Minibinder design against 7,8-dihydroneopterin aldolase

This site on 7,8-dihydroneopterin aldolase, from unclassified Candidatus Dadabacteria, mixes greasy side chains with charged ones and stretches of loop backbone. A binder has to shield the nonpolar parts from water while leaving the polar groups with partners.

Target sequence, possibly one domain of the protein: MIIKIENLRLRTVVGIFEWEKKVKQDIVINIEIEFDGREAVEKDDIAFTVDYKSITKRIISEVEGREFNLIERIAGDVVSIILEDGRVSKATAKVDKPGALRFADTVSVIHSESK

Starting binder, 75 residues in three helices: GVENMTEAELRREKRRLVRELRRLAREHGGGQEPLPIKIANDPELDLAQRVETLSLALAQWEAEVAEDLAEAANQ

This is the structural model for those sequences.
Amino acid sequence: MIIKIENLRLRTVVGIFEWEKKVKQDIVINIEIEFDGREAVEKDDIAFTVDYKSITKRIISEVEGREFNLIERIAGDVVSIILEDGRVSKATAKVDKPGALRFADTVSVIHSESK
Amino acid sequence: GVENMTEAELRREKRRLVRELRRLAREHGGGQEPLPIKIANDPELDLAQRVETLSLALAQWEAEVAEDLAEAANQ
């Protein structure tokens, strides 16, 4: 079963240029969480699913509370946070930096890791 | 530098920097709003900080455009 968290909008310090170190920039994160959802479907009980609200709060706190050079590092940290939940078998994070290139709407990094 | 500018001078310079970034995006890019434009109204910066940071961002974009134009002229 897949839980998707779509277009999580955060502001953080990210980038290697001097001006980027002085400001928070908007980033957009898209998440996929894979877990065994059979009991959640059968029991209709929150005890058998991934606490995506708690995970989202943790991601916001960690990403907005730190400074980054690379969106690759943000993607890796997000995946690592999600994989701390013992129900999770695979986590995927796509991190977008809109407007980072003159000729493109966004630049994205996609990172995925399985247990 | 920005430390010697009046508020009126800073507001005028901010408008100029924003206009130049948009011009670069229009003339030497895909036309989308430049990422640094958001500095102009960043609630965590004062006016002098906004102008200084926009100036650094414009300088970086100007250097990228100049590099691209030099490479095109060599082809």

All structures and binding outcomes here are computed, not measured. Each design adds mutations to the working design, the best one so far, and is compared with it.

The first design combines I37A, T53V and Q60H. In the binder's third helix, Thr53 lies against target Trp19 and Lys22, while Gln60 touches Phe17 and hydrogen-bonds to Trp19. Ile37, in the second helix, has no lasting contact. The predicted grip on the target tightens, and this becomes the working design. Val53 meets target Lys22 and Val23, and His60 rests on both aromatic rings. Better nonpolar packing may be the reason, though no mutation is tested alone.

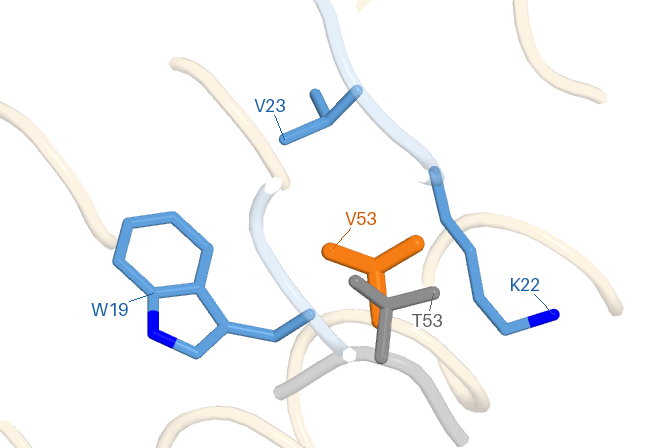
T53V beside target Trp19, Lys22 and Val23, with the old side chain gray, the new one orange and target residues blue. The close-ups each come from a single predicted structure, whose polar contacts are dashed; the text counts only contacts that most of the models share.

Next come L35N, I39V and L69E. Binder Leu35 and Ile39, in the second helix, both lean on target Trp19, and Leu69 makes no regular contact. Given these mutations, the variant is expected to fall short of the working design in binding. Asn35 lets go of the target and Val39 only grazes Val23. Binder Glu33 and Pro34 reach Trp19 instead, but a polar or shorter side chain probably makes poorer cover for the indole ring.

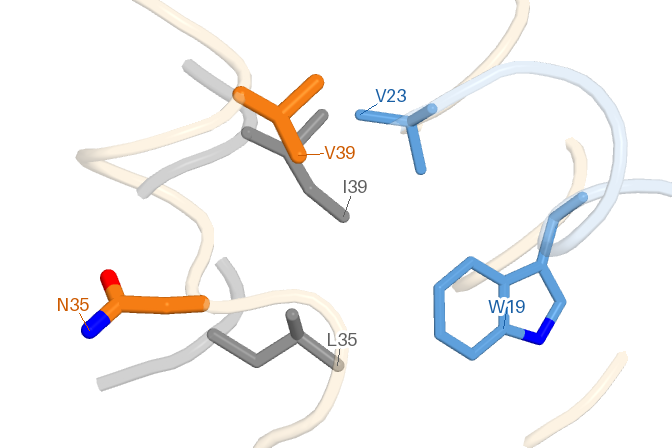
I39V and L35N with target Trp19 and Val23.

E52A and E64R replace third-helix glutamates that form salt bridges with target Lys22 and Arg102, respectively. The computed call is that binding is down. Ala52 loses contact, Arg64 hardly reaches Arg102, and the binder's salt bridges to target Arg11 also go. Placing a positive charge beside an arginine is a plausible cost.

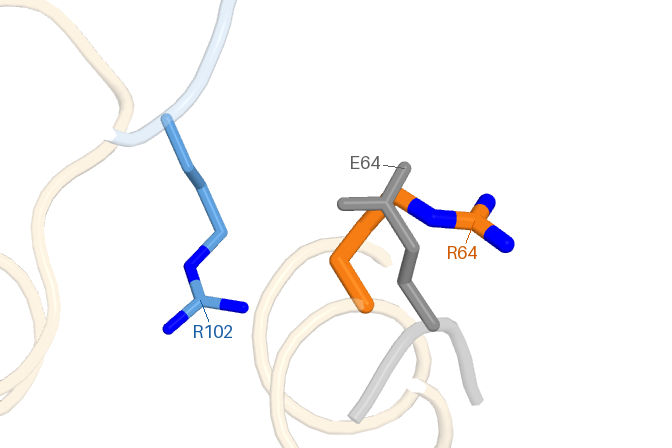
E64R with target Arg102.

Another design carries K38R, A57M and E62Q. Binder Lys38 pairs with target Asp26, Ala57 sits against Trp19, and Glu62 has no steady partner. Relative to the working design, predicted binding is about unchanged, and the mutations are not kept. Arg38 preserves the salt bridge and Met57 still touches Trp19, so both seem to do the same jobs as before.

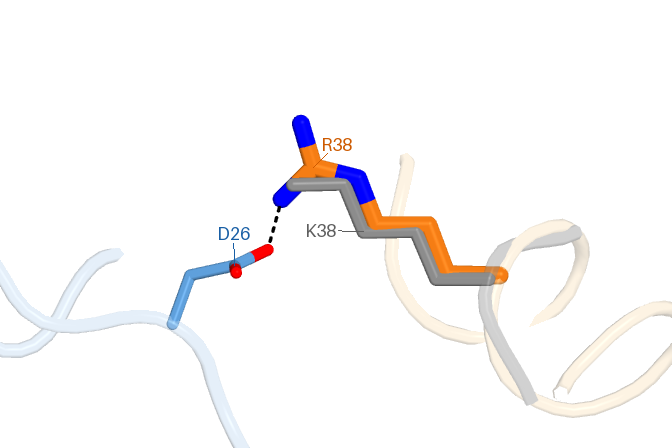
K38R with target Asp26.

V53L, A57M and D68E each enlarge a third-helix residue. Val53 contacts target Lys22 and Val23, Ala57 contacts Trp19, and Asp68 forms a salt bridge with Arg102. The modelled strength of binding shrinks sharply, and the binder has no reliable placement. Since Met57 was tolerated in the previous design, suspicion falls on Leu53, Glu68 or the combination.

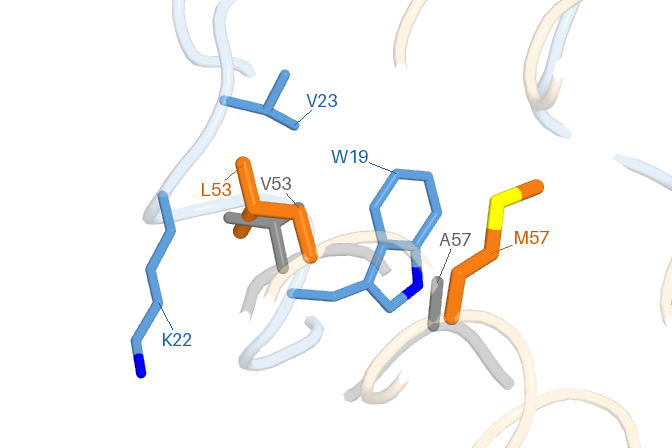
V53L and A57M with target Trp19, Lys22 and Val23.

G29V and E64N alter the binder near target Arg102. Gly29, in the loop after the first helix, brushes Arg102 and Phe103, and Glu64 pairs with the arginine. The predicted grip loosens greatly, leaving no trustworthy structure to inspect. Valine may restrict a turn that needs glycine's flexibility, and asparagine cannot supply the lost negative charge.

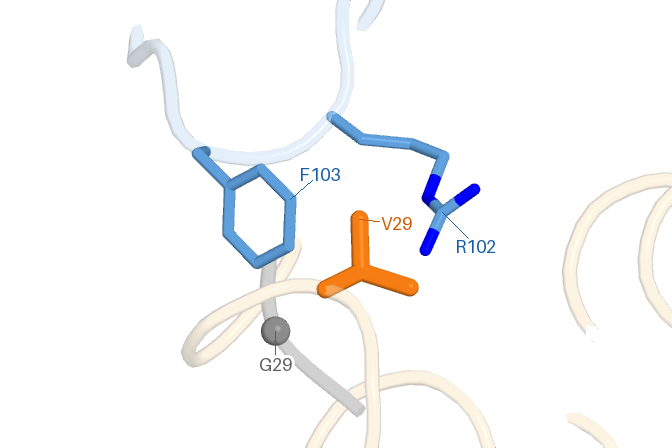
G29V with target Arg102 and Phe103.

L35I, P36A and D42P change the binder's second helix and the following loop. Leu35 touches target Trp19, Pro36 has no lasting contact, and Asp42 pairs with Arg11. This variant is expected to surpass the working design in binding, and replaces it. Ile35 reaches target Gly99 as well as Trp19, Pro42 settles on Val23, and binder Gln32 gains hydrogen bonds to the backbone of Leu101 and Arg102. These gains apparently outweigh lost salt bridges to Arg11, Lys24 and Asp26. Moving proline from helix to loop may also steady the binder.

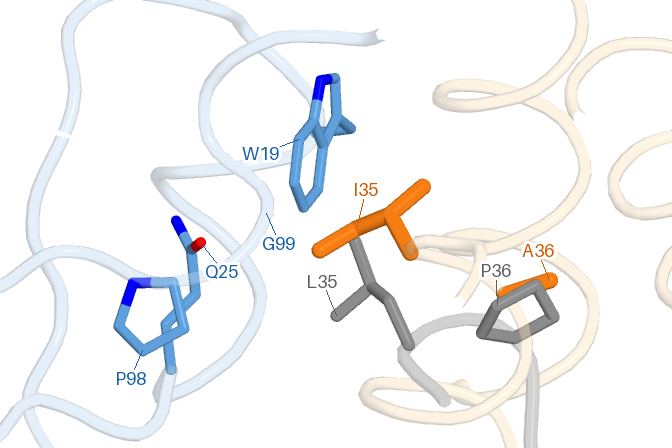
L35I and P36A with target Trp19, Gln25, Pro98 and Gly99.

L45G, E52D and D68S all shorten binder side chains. Leu45, in the loop before the third helix, covers target Val23, Glu52 now only skims Lys22, and Asp68 pairs with Arg102. The call from the model is that binding is far down, with no dependable pose. Removing both a nonpolar contact and a salt bridge could account for this.

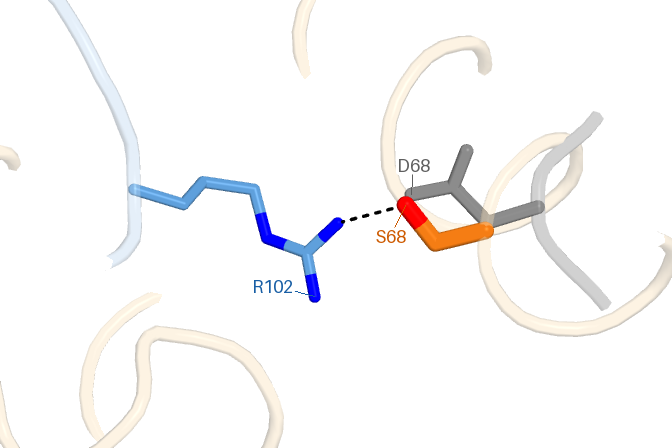
D68S with target Arg102.

H28Y, L45D and H60M involve separate parts of the site. Binder His28 has a backbone hydrogen bond with target Arg102, Leu45 lies on Val23, and His60 lies on Phe17 and Trp19. Against the working design, predicted binding deteriorates severely, and the binder's position becomes uncertain. Aspartate is a poor chemical match for valine, and methionine lacks histidine's flat ring, so either may contribute.

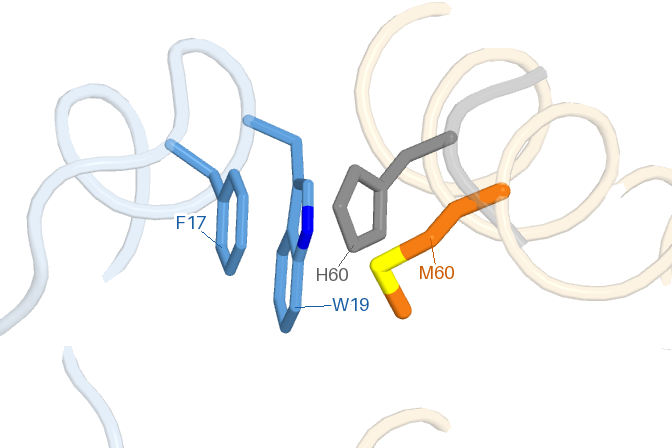
H60M with target Phe17 and Trp19.

I35L and E44D are conservative swaps. Binder Ile35 touches target Trp19 and Gly99, while the loop residue Glu44 pairs with Arg11, lies along Lys24 and hydrogen-bonds to its backbone. The computed strength of binding shrinks. Leu35 keeps Trp19 but misses Gly99, and Asp44 retains only the salt bridge. Aspartate has the same charge as glutamate but seems too short to serve both Arg11 and Lys24.

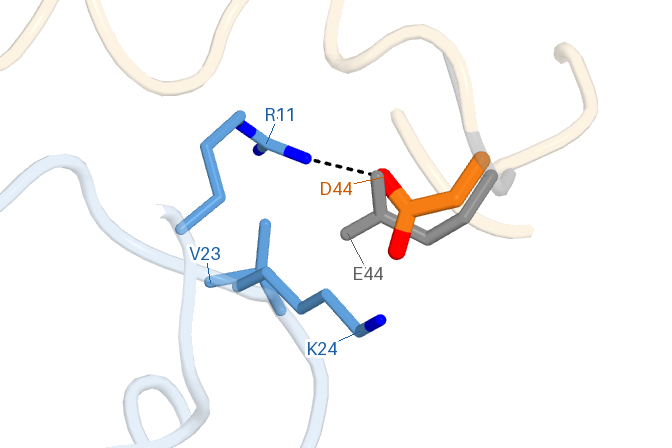
E44D with target Arg11, Val23 and Lys24.

The next design has I39L, E52F and V53L. Binder Ile39 rests on target Trp19, Glu52 skims Lys22, and Val53 meets Lys22 and Val23. The modelled grip loosens markedly. Both new leucines touch Trp19 and Val23, and Phe52 scarcely engages Lys22. Binder Leu45 comes away from Val23, and Gln32 stops packing against Phe103 and Ala104. The leucines may be displacing their neighbours, although the contacts do not fully explain so large a drop.

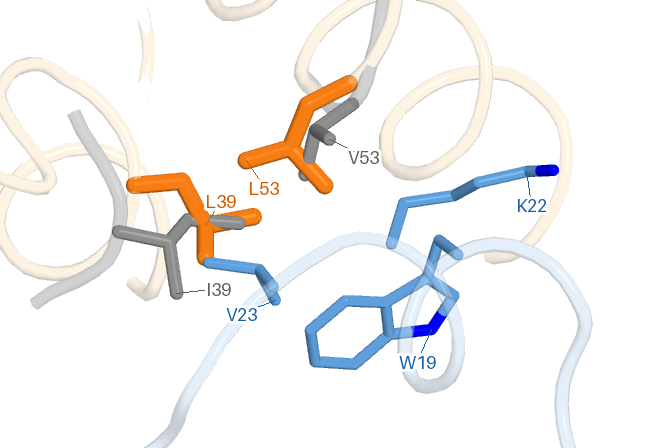
V53L and I39L with target Trp19, Lys22 and Val23.

G29F, E52A and H60V come together. Binder Gly29 is in light contact with target Arg102 and Phe103, Glu52 is likewise with Lys22, and His60 sits against Phe17 and Trp19. The variant is expected to fall far short of the working design, and no convincing complex emerges. Phenylalanine may not fit the glycine loop, and valine may be too short to span the aromatic pair.

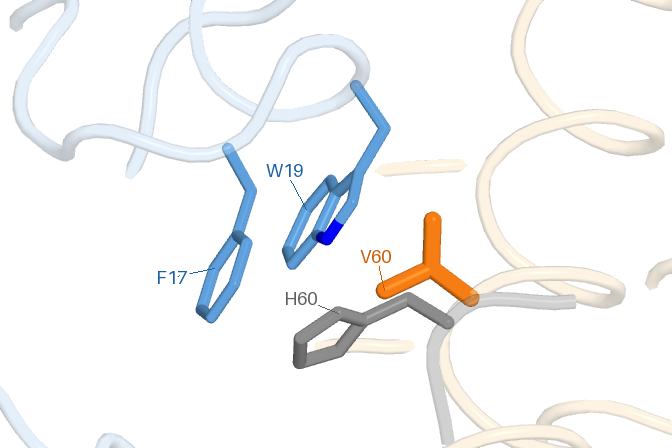
H60V with target Phe17 and Trp19.

L21T, in the binder's first helix, and G31N, in the loop after it, replace residues with no regular target contact. Here the computed call is that binding is up, and the variant becomes the working design. Asn31 lies against target Arg102 and hydrogen-bonds to the backbone of Leu101, Arg102 and Ala104, while binder His28, Gly30 and Gln32 give up bonds to that loop. Binder Lys38 regains Asp26, and Trp61 reaches Trp19. An amide can both donate and accept hydrogen bonds, which suits open backbone and makes Asn31 the likelier contributor. Thr21 stays out of contact but may act indirectly.

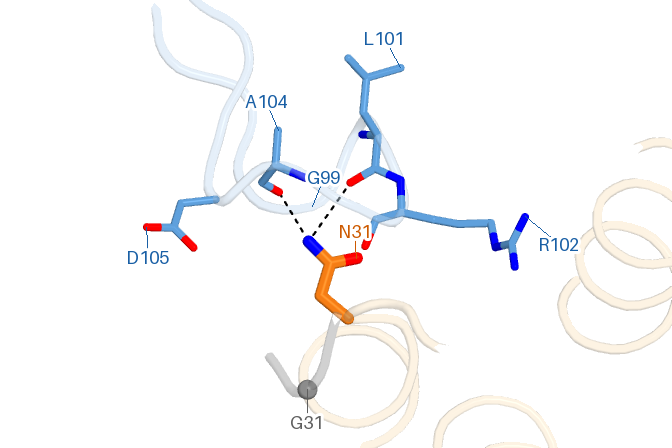
G31N with target Gly99, Leu101, Arg102, Ala104 and Asp105, the earlier binder overlaid on the new pose.

I35V, V53L and A57G reshape the binder's nonpolar face. Ile35 now touches target Gly99, Val53 touches Lys22 and Val23, and Ala57 touches Trp19. Relative to the working design, predicted binding deteriorates steeply, with no credible pose. Leu53 has now appeared in three large declines, always with other mutations. Glycine could also weaken the helix while removing a methyl group from beside Trp19.

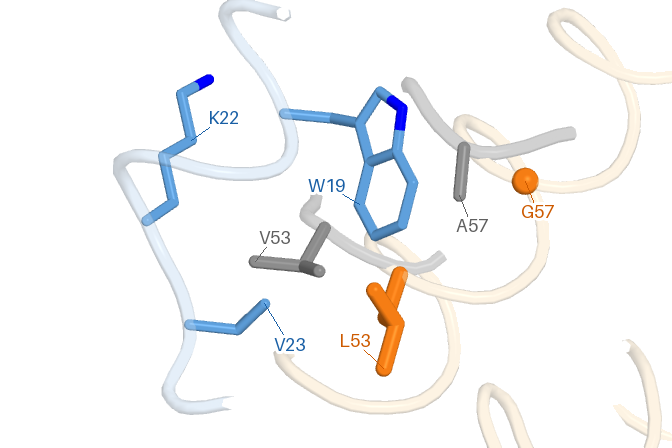
V53L and A57G with target Trp19, Lys22 and Val23.

P43L, A57L and V65L each introduce leucine. Binder Pro43 and Val65 only graze target Arg11 and Arg102, respectively, and Ala57 lies on Trp19. The modelled strength of binding shrinks greatly. Leu57 still meets Trp19, but the other new leucines find no partner, and binder Pro42 and Glu44 detach from Val23 and Lys24. Pro43 may have held that loop in shape. As methionine was tolerated at position 57, size alone there is an unlikely explanation.

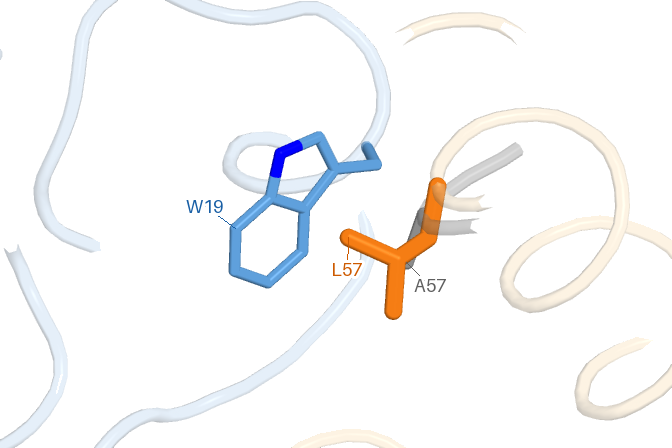
A57L with target Trp19.

G29F and E44M affect both binder loops. Gly29 brushes target Arg102 and Phe103, and Glu44 links Arg11 with Lys24. The predicted grip loosens drastically, and the model cannot place the binder with confidence. Methionine cannot reproduce glutamate's salt bridge, and every design replacing Gly29 has lost its pose, so both mutations are suspect.

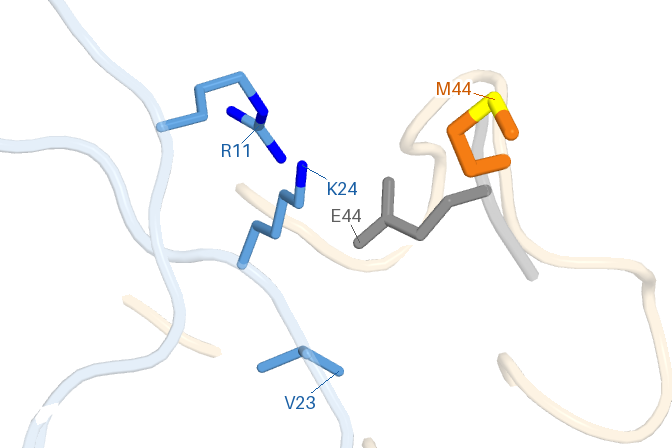
E44M with target Arg11, Val23 and Lys24.

P42D, P43G and H60Q replace binder Pro42 on target Val23, Pro43 at the edge of Arg11, and His60 on Phe17 and Trp19. Given these mutations, binding is expected to fall well below that of the working design, and the pose is unresolved. Asp42 and Gln60 were both compatible with a bound pose in the starting binder, which suggests that losing both prolines, and with them the loop's stiffness, adds to the damage.

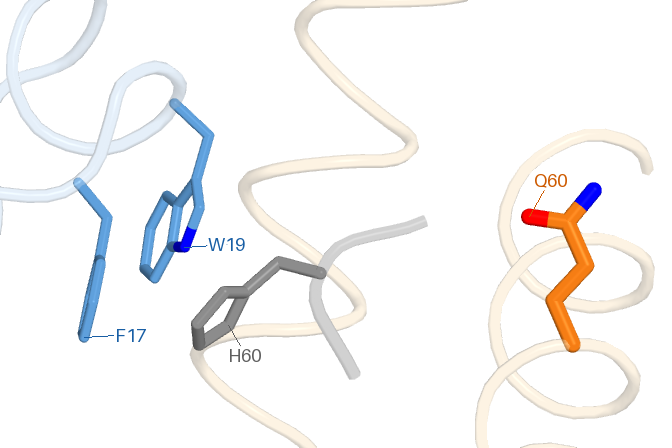
H60Q with target Phe17 and Trp19, the variant overlaid on the earlier design's pose.

The best design overall carries L21T, G31N, L35I, P36A, I37A, D42P, T53V and Q60H. It is predicted to bind far better than the starting binder, with a confidently modelled interface.

Final sequence: GVENMTEAELRREKRRLVRETRRLAREHGGNQEPIAAKIANPPELDLAQRVEVLSLALAHWEAEVAEDLAEAANQ

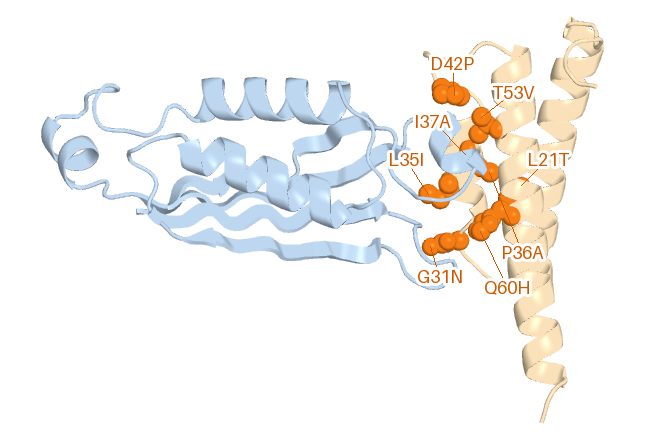
The final complex, with the target pale blue, the binder pale orange and side chains that differ from the start as orange spheres.

The predictions favor close-fitting cover over target Phe17, Trp19 and Val23. On the binder, this means a ring at His60, compact Val53 and Ala57, and nonpolar Ile39, Pro42, Leu45, Leu56 and Trp61, with Ile35 against target Gly99. Around that patch, they favor an amide at binder position 31 for the backbone of the target's Arg102 loop, acids at 64 and 68 facing Arg102, full-length glutamate at 44 for Arg11 and Lys24, and lysine or arginine at 38 for Asp26.

They disfavor replacing binder Gly29 or Pro43, enlarging Val53 to leucine, putting polar side chains at 35 or 45, and removing or reversing the charges facing target Arg102. Because every design changes several residues at once, these preferences are inferences from combinations.